Scientist: The binder covers a surface of helix, strand and loop on the AbiEi antitoxin C-terminal domain-containing protein from Microbacterium.

The target sequence is: MSSAIKFPGDQLSIAELSAAALDGDVVPLGEGYVPTDAPETPWLRARSLAPMLAPAMAATHALAAWVWGALADSPATLTVQRATRQRQNIYPRARIVYRDGFVGDDDLVWFGDVAVTSIERTVADLARVRDIAAIRMMACTHPASIAGAIAWCSHHSRLSGASKASELLQRVGAELNPVENAS

The starting design, a 64-residue minibinder, is: MYRRRYFPDLTPEEGRLFDRMVAGYERTRANPDSEAGLRSLLEYLDIFFELLRRPRARKRRRAQ

Here is the predicted structure of the unmutated complex.
Amino acid sequence: MSSAIKFPGDQLSIAELSAAALDGDVVPLGEGYVPTDAPETPWLRARSLAPMLAPAMAATHALAAWVWGALADSPATLTVQRATRQRQNIYPRARIVYRDGFVGDDDLVWFGDVAVTSIERTVADLARVRDIAAIRMMACTHPASIAGAIAWCSHHSRLSGASKASELLQRVGAELNPVENAS
Amino acid sequence: MYRRRYFPDLTPEEGRLFDRMVAGYERTRANPDSEAGLRSLLEYLDIFFELLRRPRARKRRRAQ
Repeated sequence: MSSAIKFPGDQLSIAELSAAALDGDVVPLGEGYVPTDAPETPWLRARSLAPMLAPAMAATHALAAWVWGALADSPATLTVQRATRQRQNIYPRARIVYRDGFVGDDDLVWFGDVAVTSIERTVADLARVRDIAAIRMMACTHPASIAGAIAWCSHHSRLSGASKASELLQRVGAELNPVENAS
Repeated sequence: MYRRRYFPDLTPEEGRLFDRMVAGYERTRANPDSEAGLRSLLEYLDIFFELLRRPRARKRRRAQ
């Protein structure tokens, strides 16, 4: 199966991809390049992270929110977590935050061999780090996501910060859906 | 939409590939979250990069 996204060293060299970008034919996306007019679906965004993530690491928090289309630009800090029980050699890269712990398959969506936390787990994670702006963007893009994350927290009450995350989500959800007919 | 300006050095056969690429792009946009939309996206991407690669490979061979 051919690669859907070109990375340095595939069929085109870094110099050729850079020249195509200057010509306006491609733009950078994640760790690769895509056609300038490509539809940036969650699948395409997730696949663009394959060299960094596949298959051992999952995108989490704001990086996952970006995959799900809630953020226009990839976040400056790329948060990842282990998607397999086997530990992997991890080479330090600028701006990557490797969070401890393993994310099980029930909380992952797989785009080929790239793992991303599910929408509800992503919002729950954002609440646990109190990233209210990203929560709001997730709710705007995925209207049921706050309710799903609250339910997730209730089923994971032993996880550190789950109760406080649920309280934050209830507050943000109420702010976004006030009882109002005026506008 | 896509213009031939992205692909200035296409052969006539590559022009037909360009038409298929555009059709795949349009099918993807119509149903982006479906299995059919994903297949069309993959076809679009494969053709796009092939049409980007072939003229550059010809230019490199002529320069040698």

How do they meet?

Colleague: Every structure and binding outcome here is computed, not measured. The binder's second helix runs from the target's W43, across its P35 and V26, to its acidic D23 and E16. The first helix adds a contact with target P39.

Scientist: What happens in a trial of Y44->F on the binder?

Colleague: The predicted effect is strongly negative. Y44, in the second helix, rests against the target's P35 and A38, whereas the variant cannot be placed reliably. Only a hydroxyl is removed, which suggests it matters, though the contacts show no hydrogen bond to explain why.

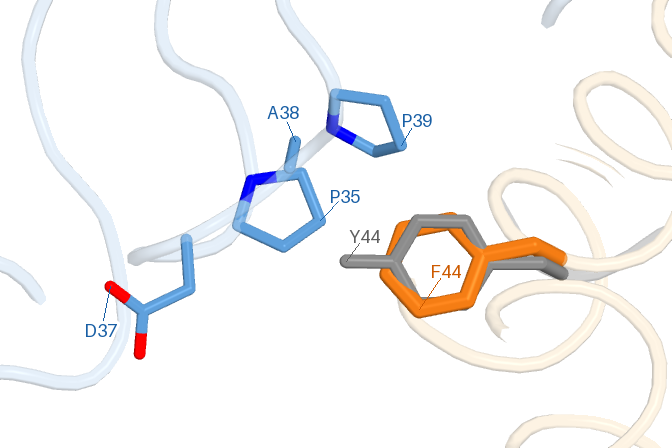
Y44->F near target P35, D37, A38 and P39, with the old side chain gray, the new one orange and target residues blue. Here and below, any dashes link polar atoms that lie close in one sampled model; the description keeps to bonds found in a majority of the models.

Scientist: And L38->W?

Colleague: That makes a much poorer predicted binder. The leucine, also in the second helix, lies against the target's W43, and with tryptophan no dependable binding arrangement emerges. The larger ring may not fit.

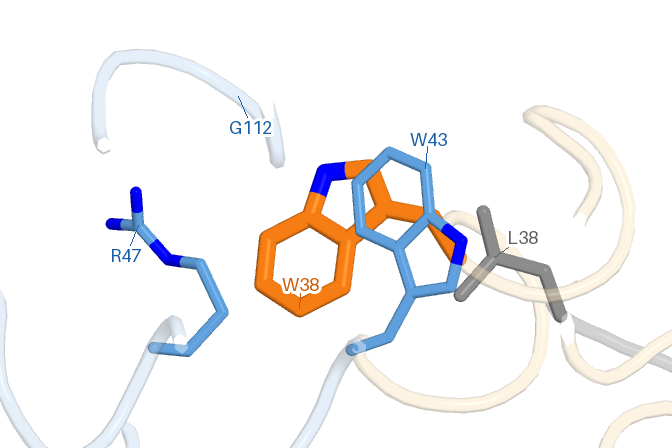
L38->W beside target W43, R47 and G112.

Scientist: How does Y44->I fare?

Colleague: Its predicted effect is also sharply negative, and the binder's placement becomes uncertain. Isoleucine offers the target's P35 and A38 neither ring nor hydroxyl. With the phenylalanine result, this suggests that hydrophobicity alone is insufficient here.

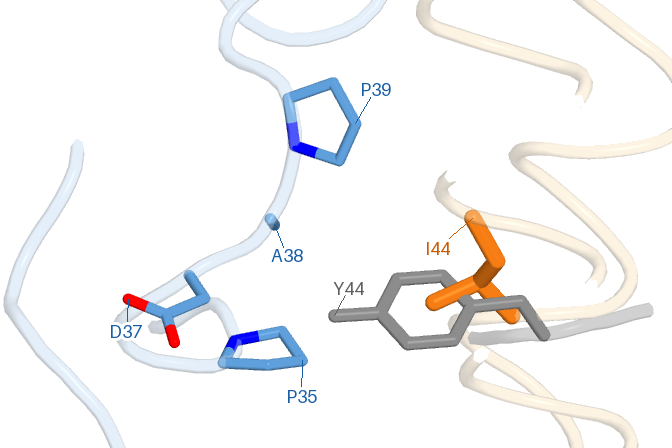
Y44->I near target P35, D37, A38 and P39.

Scientist: What about F49->W?

Colleague: This is a better predicted binder and becomes the current lead. In the second helix, phenylalanine touches the target's L12, V26, V34 and P35. Tryptophan keeps V26 and V34, reaches K6 and Y33, and hydrogen-bonds to the backbone of target A4. Its broader ring and NH donor plausibly account for the gain. Elsewhere, binder T28 meets target P39, while binder L52 leaves target L12, and binder R56 and R60 lose their salt bridges to target D23 and E16.

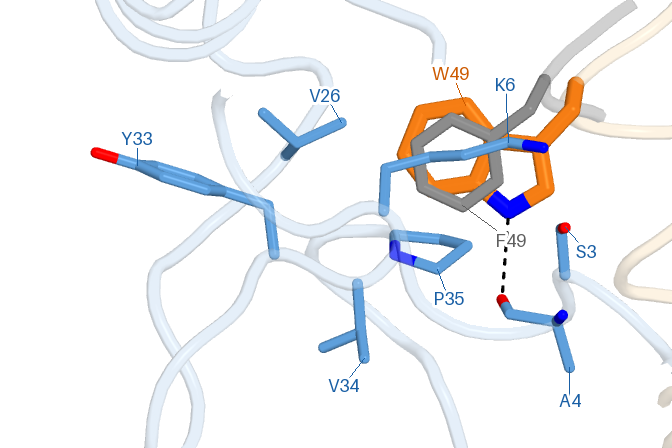
F49->W among target A4, K6, V26, Y33 and V34.

Scientist: With W49 in place, what does L41->I do?

Colleague: The predicted effect is strongly negative. Leucine spans the target's P39 and W43 from the second helix, while the isoleucine variant has no trustworthy docked position. Branching closer to the backbone may spoil the fit or weaken the helix.

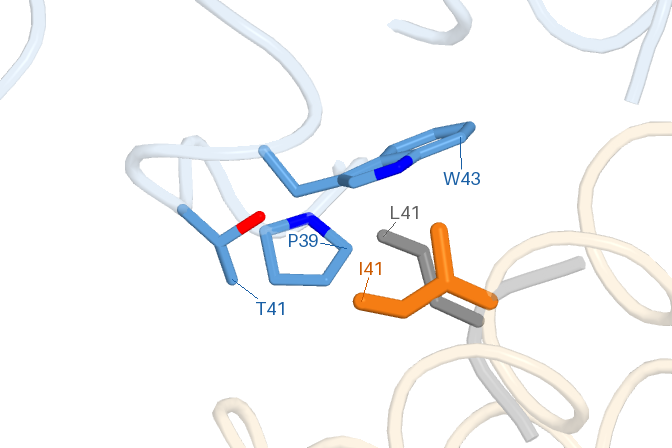
L41->I beside target P39, T41 and W43.

Scientist: Suppose we combine L41->M/L42->W/L45->V/W49->Y.

Colleague: That is a far poorer predicted binder than the current lead. These second-helix positions cover the target's P39, W43, P35 and A4, plus the patch around W49. With all four changed, the complex is too uncertain to read, and no single replacement can be blamed.

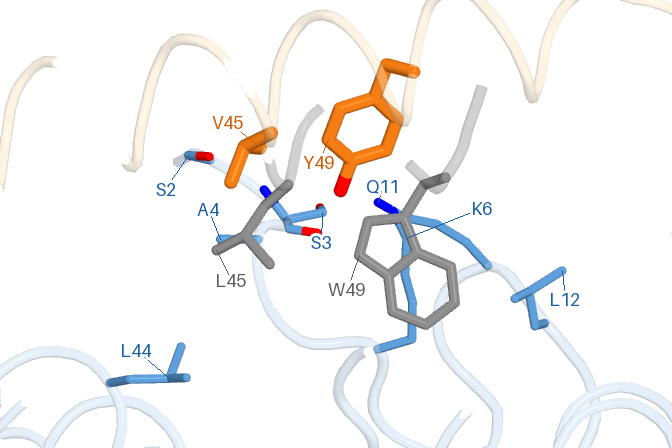
W49->Y and L45->V, with the variant laid onto the earlier design's pose, near target S3, A4, K6 and L12.

Scientist: And Y6->K/L41->I/L42->T/W49->E?

Colleague: The predicted effect is heavily negative, leaving no credible binding mode. Binder Y6, in a loop, only grazes target D25. The other replacements disturb contacts with target P39 and W43 and put a charge in the largely nonpolar site of W49. That may be costly, but the set also includes L41->I, which is damaging alone.

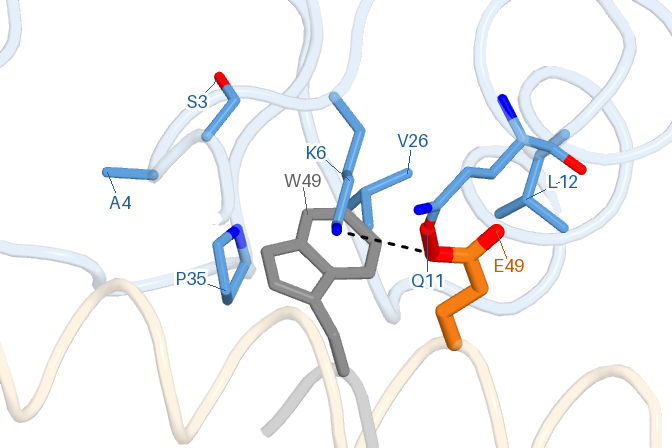
W49->E near target A4, K6, L12, V26 and P35.

Scientist: What comes of Y25->K/L42->Y/F48->I/W49->M?

Colleague: It is a much poorer predicted binder. In the current lead, first-helix Y25 contacts target D37 and P39, L42 contacts target W43, and F48 lies over target D25, V26 and P35. The variant finds no convincing position. Losing the rings at binder positions 25, 48 and 49 could remove considerable packing, though their effects cannot be separated.

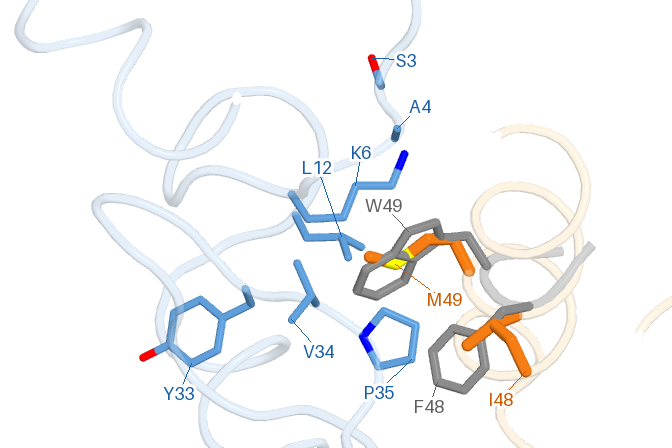
W49->M and F48->I, with the variant laid onto the earlier design's pose, near target A4, K6, Y33, V34 and P35.

Scientist: And F48->L by itself?

Colleague: The predicted effect is large and negative, with no reliable complex to inspect. Leucine remains hydrophobic, so I infer that the target's V26 and P35 suit a flat aromatic face. Prolines often stack well against such rings.

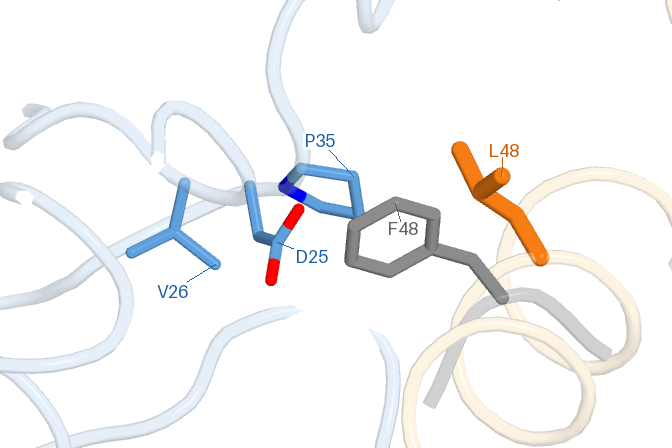
F48->L beside target D25, V26 and P35.

Scientist: How about T28->H/R29->K/L42->I/D46->E?

Colleague: The predicted effect is positive, and all four enter the current lead. In the first helix, H28 keeps threonine's contact with target P39, while K29 loses arginine's faint one. In the second, I42 still meets target W43, and E46, like aspartate, just brushes target S2. Binder Y25 loses target D37, and binder L41 loses target W43. These contacts do not explain the gain, and no one replacement can take credit.

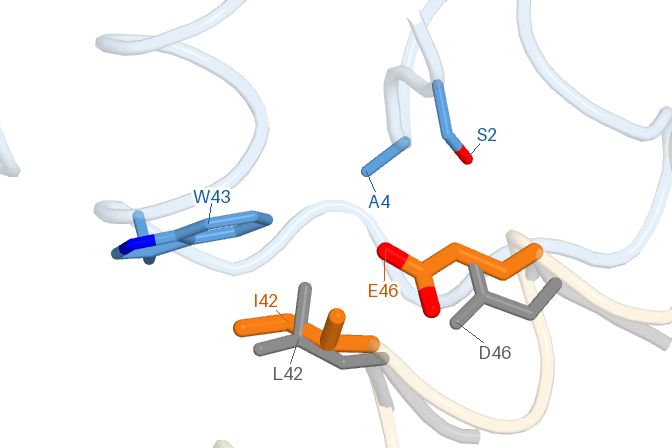
L42->I and D46->E near target S2, A4 and W43.

Scientist: From there, what does I42->F/Y44->N/L45->F/W49->Y give?

Colleague: It gives a far poorer predicted binder, whose position is unresolved. The original side chains cover the target's W43, P35, A38 and A4, with W49 now also reaching target L12 and L17. Enlarging two while shrinking two may disrupt that fit, but the cause is not isolated.

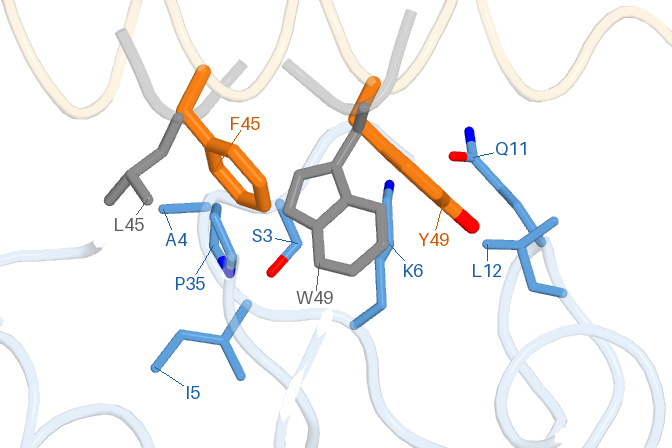
W49->Y and L45->F, with the variant laid onto the earlier design's pose, near target A4, K6, L12 and P35.

Scientist: What does L41->I do in this background?

Colleague: Its predicted effect is again strongly negative. This time isoleucine touches target P39, just as leucine does, so the contacts do not explain the drop. Both trials are consistent with a preference for leucine's shape.

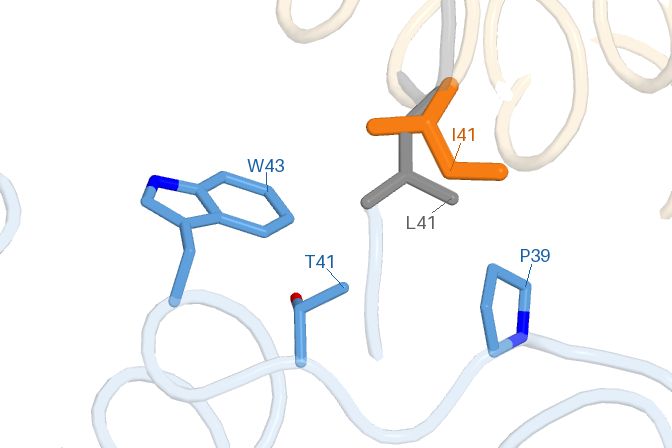
L41->I near target P39, T41 and W43.

Scientist: And I42->E?

Colleague: This is a poorer predicted binder, so isoleucine stays. Glutamate still lies against target W43, while binder Y6 gains a hydrogen bond to target D37 and binder L41 regains target W43. Even so, the tryptophan's face probably suits a nonpolar neighbor better than a carboxylate.

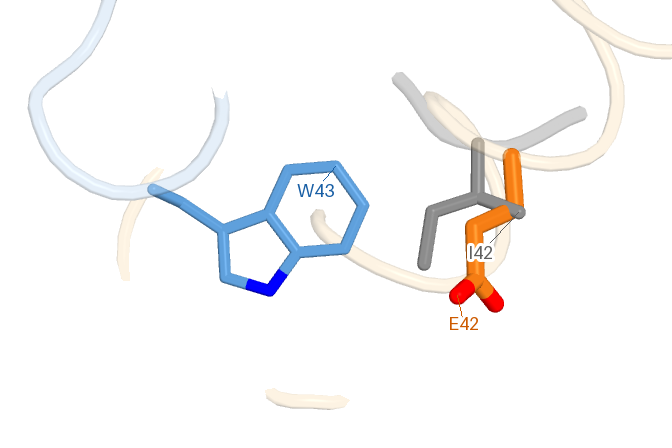
I42->E beside target W43.

Scientist: What about P55->V?

Colleague: The predicted effect is positive, and valine joins the current lead. Neither residue has a lasting target contact, but binder Y6 now touches and hydrogen-bonds to target D37, and neighboring binder R56 meets target A20. Proline lacks the backbone NH that a helix uses, so removing it may steady the second helix.

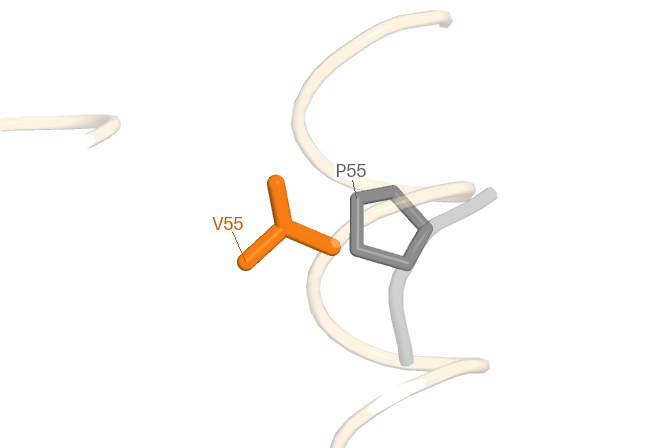
P55->V, with no target residue close enough to be drawn.

Scientist: How does W49->L turn out?

Colleague: It is a much poorer predicted binder. Tryptophan hydrogen-bonds to the target's A4 backbone and contacts its K6, L12, L17, V26, Y33 and V34, whereas leucine retains only K6. Binder R56 also loses a salt bridge to target D25. New contacts from binder L41, R53 and R56 to target W43, Q11 and L12, respectively, apparently cannot compensate. As with phenylalanine, a smaller side chain without a donor seems to suit this site less well.

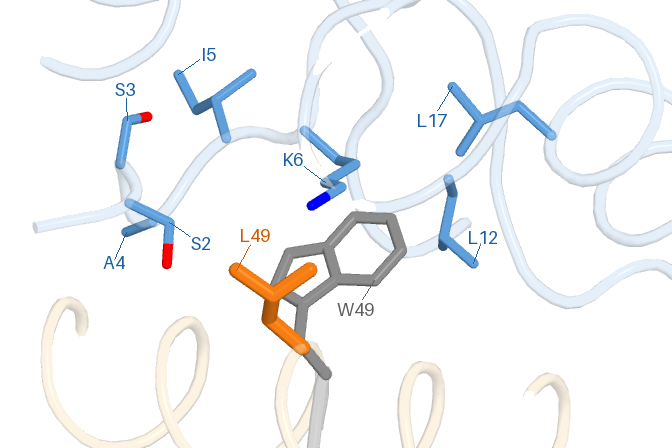
W49->L near target A4, K6, L12 and L17.

Scientist: And R3->D?

Colleague: That is a better predicted binder and becomes the current lead. Neither side chain holds a contact with the target from this loop position. Binder Y25 gains a hydrogen bond to the target's D37 backbone and binder L41 regains target W43, while binder Y6 lets go of D37. Reversing the charge may shift the loop or ease repulsion within the arginine-rich binder, but the contacts leave the cause open.

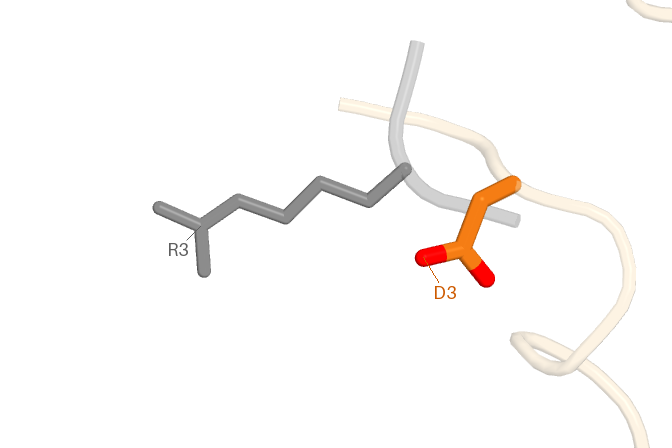
R3->D, with the old binder laid onto the new pose and no target residue close enough to be drawn.

Scientist: Which design is best overall?

Colleague: The one carrying R3->D/T28->H/R29->K/L42->I/D46->E/F49->W/P55->V. It is a far better predicted binder than the start, with a confidently modelled interface.

Its sequence is: MYDRRYFPDLTPEEGRLFDRMVAGYERHKANPDSEAGLRSLIEYLEIFWELLRRVRARKRRRAQ

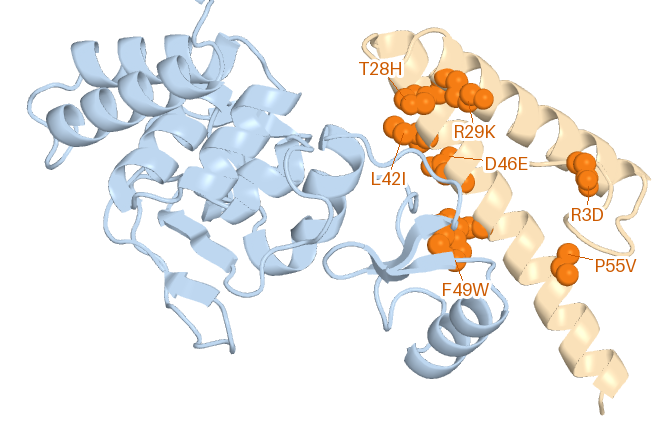
The whole final complex, with the target pale blue, the binder pale orange and side chains that differ from the start as orange spheres.

Scientist: So what does this target want from a binder?

Colleague: The predictions favor tryptophan at binder position 49, filling the patch around target L12, V26 and V34 and hydrogen-bonding to the A4 backbone. Around target P35, they favor the binder's aromatic Y44 and F48, with L45 alongside. Target W43 appears to suit moderately sized aliphatic side chains, supplied by binder L38, L41 and I42, while binder Y25 and H28 cover target P39. At the acidic end, binder R56 pairs with target D23 and D25, and binder R60 with target E16, though no trial replaces either arginine.

Away from the interface, the predictions favor aspartate over arginine at binder position 3 and valine over proline at 55. They disfavor tryptophan at 38, isoleucine at 41, glutamate at 42, phenylalanine or isoleucine at 44, and leucine at 48 or 49. On this surface, even a conservative replacement can carry a large predicted cost.